The target was Mini-ribonuclease 3 from Thermosynechococcus vestitus.

Target sequence: MLDFGELLPLQPPTIPAHQLPPAALAYFGDAVYELFIRLLFLTPPQRINAYHRQVVAHVRAESQARYMDFLWEYCTETERSIFRQGRNAAADGPKRVAAKIYRQATGFEALLGYLYLTNPQRLQEIFQLLAGHIRSEVENKTHAAESPSEM

Starting nanobody sequence: QLQLVETGGGLVKPGGSLRLSCVVSGFNVIFYRMAWVRQAPGKELEWVSSILSKLGKIYYEDSVKGRFTISTDNAKNTLYLQMSSLKPEDTAVYYCARINKGEDERYYWGQGTQVTVSS

Structure prediction before any mutation:
Amino acid sequence: MLDFGELLPLQPPTIPAHQLPPAALAYFGDAVYELFIRLLFLTPPQRINAYHRQVVAHVRAESQARYMDFLWEYCTETERSIFRQGRNAAADGPKRVAAKIYRQATGFEALLGYLYLTNPQRLQEIFQLLAGHIRSEVENKTHAAESPSEM
Amino acid sequence: QLQLVETGGGLVKPGGSLRLSCVVSGFNVIFYRMAWVRQAPGKELEWVSSILSKLGKIYYEDSVKGRFTISTDNAKNTLYLQMSSLKPEDTAVYYCARINKGEDERYYWGQGTQVTVSS
């Protein structure tokens, strides 16, 4: 596992991650999560418009909220606490998104930002679970769309 | 688009066996906590067994321990309940359920399958 200095030439935060504002953790975690999703769909190669659409579909707040529901039972109590702090610190989102969904997505991002800073190995485990779950969802949609009863 | 469809119920003599199946669609059975829940006539719902296959977490209600086995088959996206040494008190409608343990607990139910244990 690379540490901060090996991957990015920046010093890690000098204060404990649990003392960082939850909204800042969520803002950082948004980038961490997007990196994961972009990597997840980078292969097999796709036309850039198709690649973009897949990434957008999986980074939208509704998907993040669903993935947090999926992860809930896999989380430790500490991780659930970080999620709640991020959710509680979230502002109301865009009007087109239900406030509860936006807050859950913010909590999800805060958790990922927290794990990136405090336990990258644990974050890797979480991403492996998500990758498996997301791949399964894509396969189920593909097979359902090919059903004769749906044509 | 979530569907849970139970099959395998029927009439069986005491001491007999049945295998219940629940074919799910819209999600992958091994990543969520799945449960069997039963309701005898005039009684409240009773949680029989649950499994979160990805974590290997299995629960059995005391009265069915050693007689019932819950399992999943990832390839068929199916939850099973193998019931053996059946007793008349096991007579109930058996429901397949997905327990969504997120911040707000939610349940997704199948239609149920009747199990009748009688002479």

All structures and all statements about binding came from prediction, and none from measurement.

The first variant combined Asn28Leu and Tyr32Asn in CDR1 with Gly102Ile in CDR3 (numbered sequentially along the chain), and it greatly underperformed the starting design in silico. In that parent, Asn28 hydrogen-bonded to target Ser136, Tyr32 lay against target Phe70 and His133, and Gly102 grazed target Asp69 and Trp72. The variant could not be placed reliably, so lost CDR1 contacts could not be distinguished from crowding in CDR3.

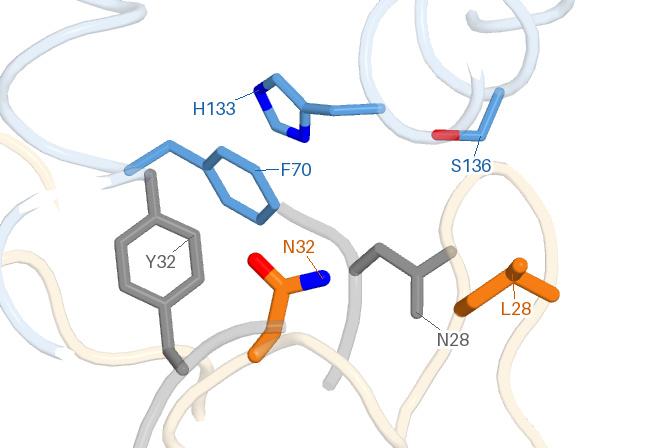
Tyr32Asn and Asn28Leu, with old side chains in gray, new ones in orange, and target Phe70, His133 and Ser136 in blue. Dashes in these pictures mark polar contacts in a single prediction; the text counts only contacts that most of the models share.

Asn28Thr and Phe31Lys in CDR1, together with Leu52Lys in CDR2, were expected to hurt severely. Phe31 had rested on target Phe70, Gly132 and His133, and Leu52 on target Glu73. No dependable complex emerged, perhaps because flexible, charged lysines replaced this nonpolar packing poorly.

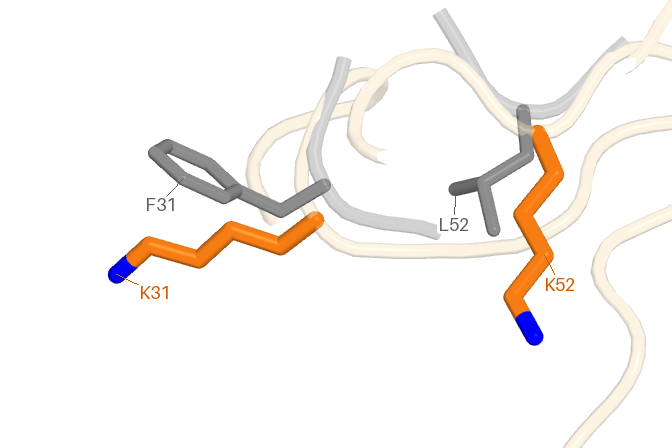
Phe31Lys and Leu52Lys, with the parent superposed on the new pose.

A variant carrying Phe31Trp, Leu52Lys and Leu55Tyr also underperformed by a wide margin in silico. Besides altering positions 31 and 52 again, it removed the CDR2 leucine that touched target Tyr74. The larger rings may have fitted badly, but the binding mode was too uncertain to tell.

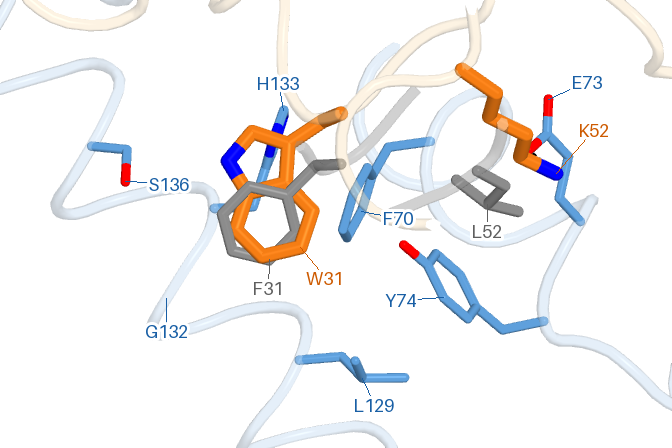
Phe31Trp and Leu52Lys among target residues including Phe70, Glu73, Tyr74 and His133.

Tyr32Asn, joined by Asp104Gln and Arg106Asn in CDR3, probably underperformed in silico. The smaller Asn32 still reached target Phe70 but no longer His133, and the salt bridge from binder position 104 to target Lys100 became a hydrogen bond. Position 106 had no stable partner before or after.

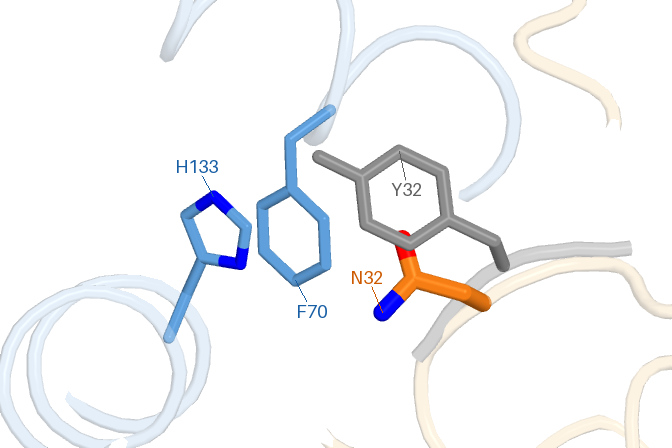
Tyr32Asn beside target Phe70 and His133.

Ile30Arg in CDR1, with Asn100Asp and Lys101Tyr in CDR3, left predicted binding about level, and the parent was retained. Binder positions 30 and 100 lost marginal contacts with target Tyr74 and Asp69, respectively. Tyr101 kept the packing on target Glu73 but not the backbone hydrogen bond to Trp72, and the nanobody shifted on the target.

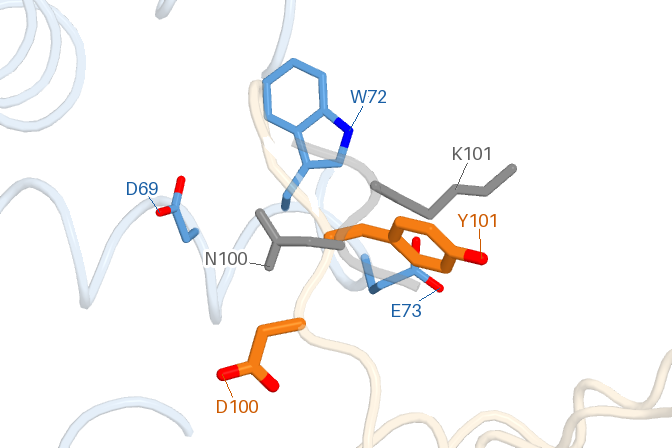
Lys101Tyr and Asn100Asp with target Asp69, Trp72 and Glu73.

Arg33Tyr in CDR1, Leu52Thr and Leu55Tyr were together expected to hurt greatly. The original residues had covered target Glu73 and Tyr74, with Arg33 forming a salt bridge to the glutamate. Changing this whole patch left no credible docking arrangement.

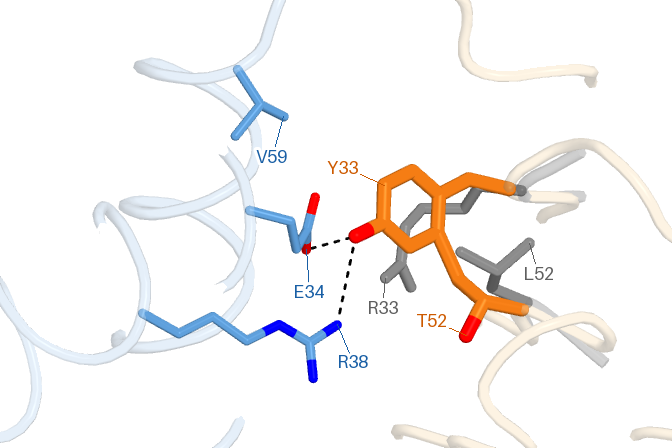
Arg33Tyr and Leu52Thr with target Glu34, Arg38 and Val59, the parent overlaid on the new pose.

Asn100Asp alone outperformed the starting design in silico and became the parent. The asparagine had only brushed target Asp69, and the aspartate held no steady contact. Instead the nanobody shifted, gaining backbone hydrogen bonds from Leu2 to target Asn140 and from Gly26 to target Ser136, while Asn28 left that serine and Phe31 left target Phe70. The benefit presumably arose from this repositioning.

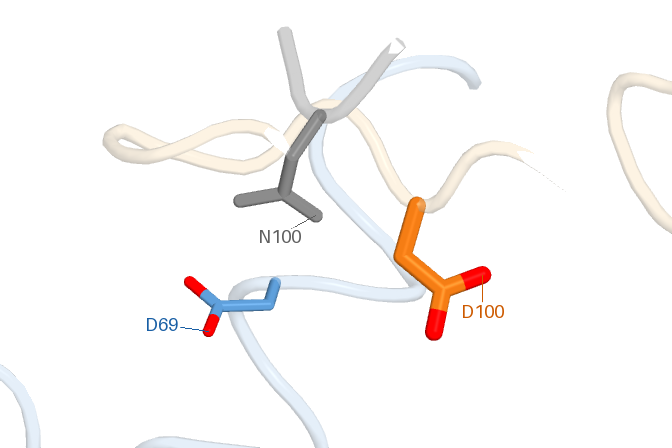
Asn100Asp shown with target Asp69.

On this background, Leu52Trp, Gly102Tyr and Tyr107Phe underperformed drastically in silico. Leu52 had lain on target Glu73 and Gly102 close to target Asp69 and Trp72, where bulky rings may not have fitted, although no reliable structure confirmed this. Tyr107 in CDR3 had bonded to target Ala145 through backbone atoms, which phenylalanine also possesses.

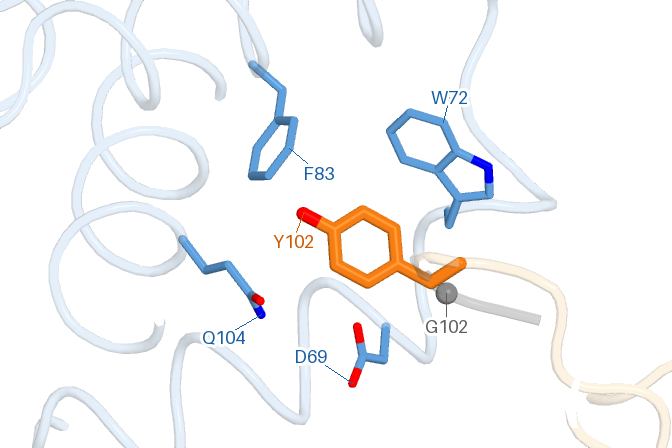
Gly102Tyr with target Asp69, Trp72, Phe83 and Gln104.

By itself, Arg33Tyr was expected to hurt. The tyrosine still lay against target Glu73 but offered a neutral hydrogen bond in place of the salt bridge, suggesting that this carboxylate was better served by a positive partner.

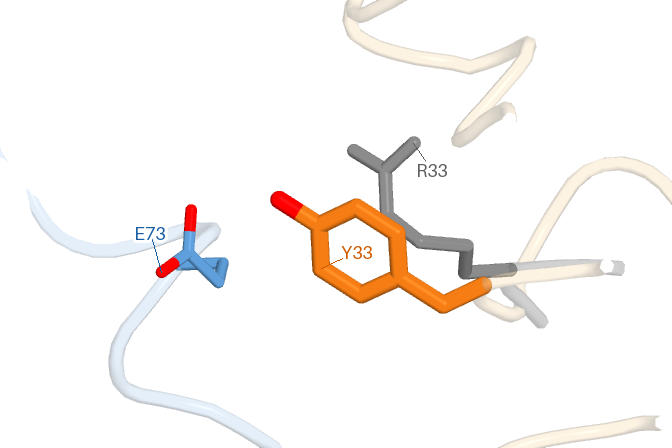
Arg33Tyr next to target Glu73.

The combination of Ile30Tyr, Ser53Asp in CDR2 and Asp104Asn outperformed the parent in silico, and all three were carried forward. Neither Tyr30 nor Asp53 engaged the target steadily. Binder position 104 exchanged its salt bridge to target Lys100 for hydrogen bonds to target Lys100 and Gln104, consistent with an amide's ability both to donate and to accept. Binder Glu103 also gained a hydrogen bond to that glutamine.

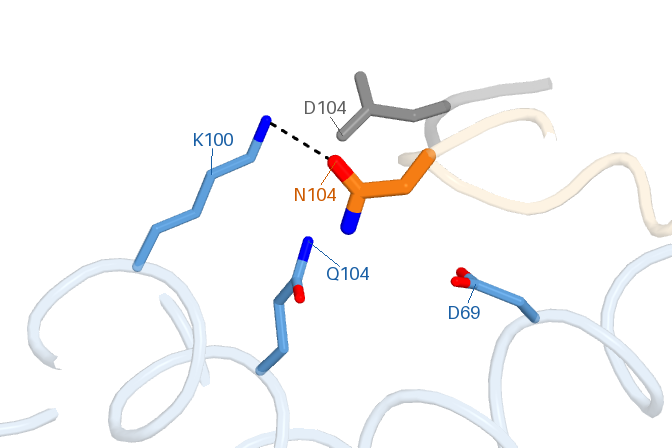
Asp104Asn with target Asp69, Lys100 and Gln104.

The reversions Tyr30Ile and Asp53Ser, accompanied by Lys101Met, made no appreciable difference in silico and were not adopted. Positions 30 and 53 remained without stable partners, and methionine leaned on target Glu73 as lysine had. This pointed to Asp104Asn as the source of the preceding gain, although Lys101Met kept the comparison from being clean.

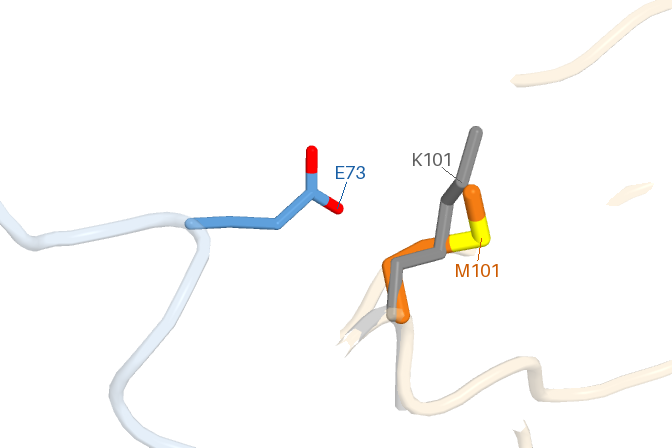
Lys101Met alongside target Glu73.

Lys57Asn in CDR2, Asp100Glu and Lys101Arg were jointly expected to help, and this variant became the parent. Position 57 lost a faint contact with target Glu73, while binder positions 100 and 101, which by then packed against target Asp69 and Glu73, respectively, kept only glancing contacts. Binder Asn104 gained a hydrogen bond to target Asp69, which may have contributed, but the substituted residues' own contacts did not explain the improvement.

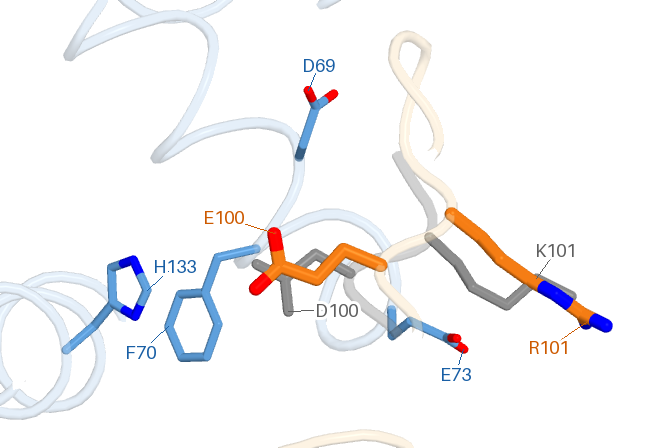
Lys101Arg and Asp100Glu with target Asp69, Phe70, Glu73 and His133.

With Lys54Phe, Glu103Asn and Asn104Lys, the nanobody heavily underperformed in silico. Lys54 in CDR2 had rested on target Tyr74 and Leu129. In CDR3, Glu103 had formed a salt bridge with target Arg87, and Asn104 had hydrogen-bonded to target Asp69, Lys100 and Gln104. No trustworthy pose remained, plausibly in part because an acid was removed and a lysine added near basic target residues.

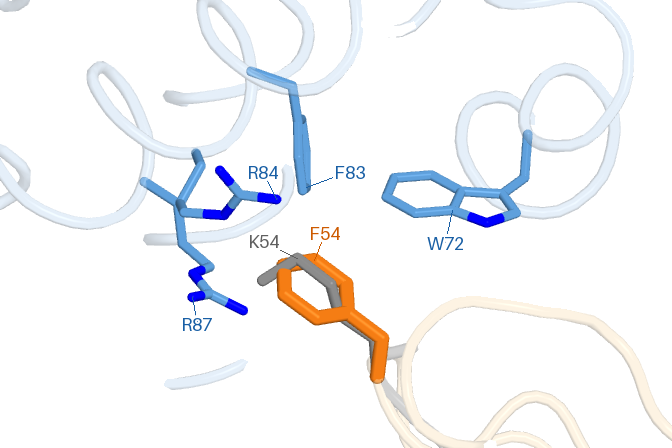
Lys54Phe with target Trp72, Phe83, Arg84 and Arg87, the parent superposed on the new pose.

Introducing Tyr32Ile, Gly102Tyr and Arg106Asn was expected to hurt badly. These substitutions removed the ring and hydroxyl that engaged target Phe70 and His133, enlarged a glycine beside the target, and replaced an arginine that now formed a salt bridge with target Asp69. Any of them could have accounted for the failure to dock convincingly.

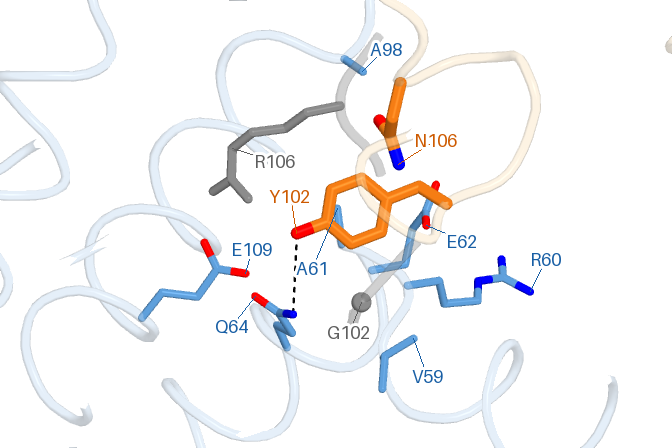
Gly102Tyr and Arg106Asn with target residues including Arg60, Glu62 and Gln64, the parent overlaid on the new pose.

Tyr32Met, Arg33His and Arg106Tyr likewise underperformed sharply in silico, and the complex was poorly defined. Methionine could not reproduce the tyrosine's hydrogen bond to target His133, and neither a largely neutral histidine nor a tyrosine was likely to preserve the salt bridges to target Glu73 and Asp69.

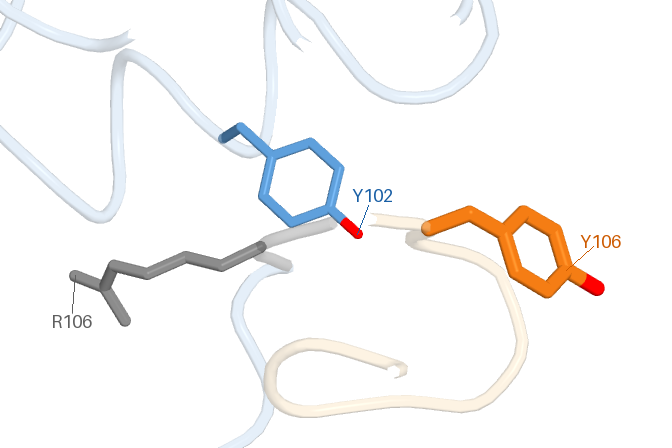
Arg106Tyr and target Tyr102, with the parent aligned to the new pose.

The single substitution Lys54Ile was expected to hurt greatly. Isoleucine kept contact with target Tyr74 but lost Leu129, suggesting that lysine's long aliphatic stem supplied reach that a short, branched chain lacked. Losses also appeared elsewhere: Tyr32 no longer packed against target His133, Leu55 left target Tyr74, and Arg106 lost its salt bridge and approached the like-charged target Arg66.

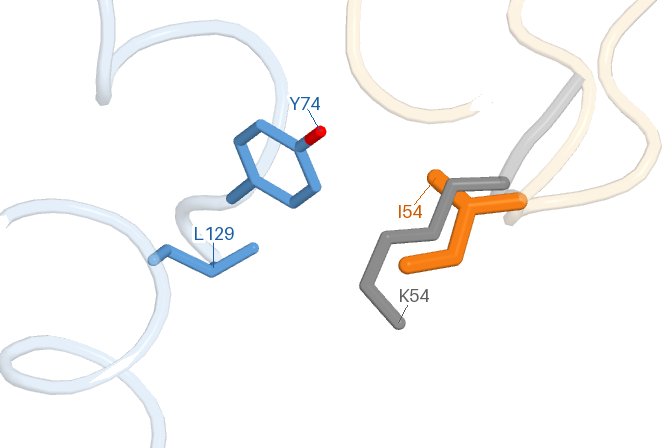
Lys54Ile with target Tyr74 and Leu129.

Asn104Tyr underperformed the parent in silico. The ring lay against target Asp69 and Gln104 but made none of the asparagine's hydrogen bonds, and neighbouring binder Glu103 lost its own hydrogen bonds to those two residues. Packing apparently could not compensate for this polar network.

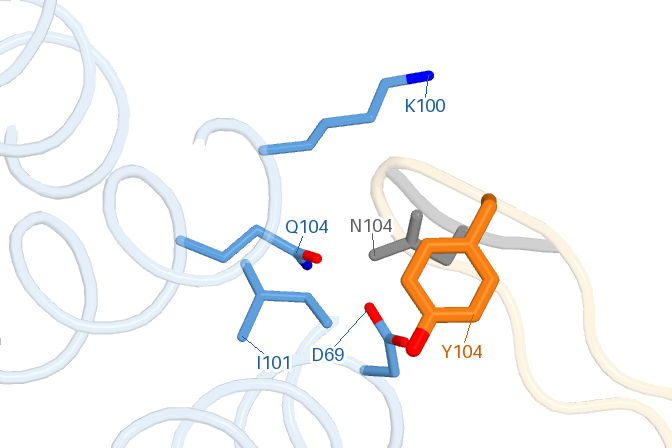
Asn104Tyr with target Asp69, Lys100, Ile101 and Gln104.

The best design overall thus carried Ile30Tyr, Ser53Asp, Lys57Asn, Asn100Glu, Lys101Arg and Asp104Asn. It far outperformed the starting nanobody in silico, and its interface was predicted with moderate confidence.

Final sequence: QLQLVETGGGLVKPGGSLRLSCVVSGFNVYFYRMAWVRQAPGKELEWVSSILDKLGNIYYEDSVKGRFTISTDNAKNTLYLQMSSLKPEDTAVYYCARIERGENERYYWGQGTQVTVSS

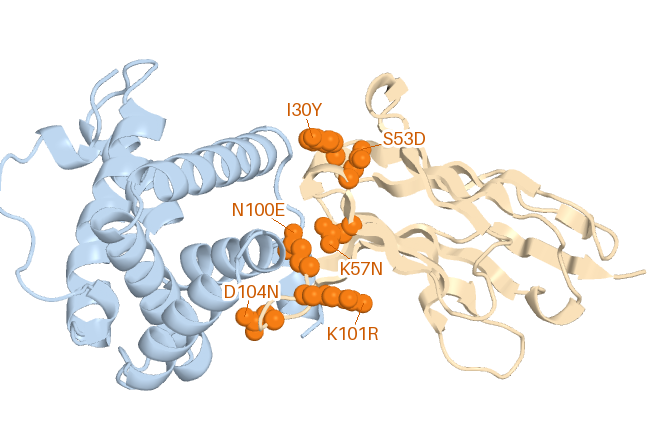
The final complex, with the target in pale blue, the binder in pale orange and side chains differing from the start as orange spheres.

Taken together, the predictions favored a binder that covered the target's aromatic patch and paired with the charges around it. Tyr32 supplied a hydrogen-bonding ring at target Phe70 and His133, while Phe31, Leu52, Leu55 and the long Lys54 between them covered target Tyr74 and Leu129. Positive Arg33 and Arg106 met target Glu73 and Asp69, acidic Glu103 met target Arg87, and the small amide of Asn104 linked target Asp69, Lys100 and Gln104. Single substitutions supported Arg33, Lys54 and Asn104 most directly, along with an acidic residue at binder position 100 that seemed to act indirectly. Binder positions 30, 53 and 101 appeared tolerant. The predictions disfavored removing the charge at binder position 33, a short branched chain at 54 and a bulky ring at 104. Variants that replaced Tyr32, Leu52 or Gly102 also fared poorly, although those positions were only ever changed alongside others.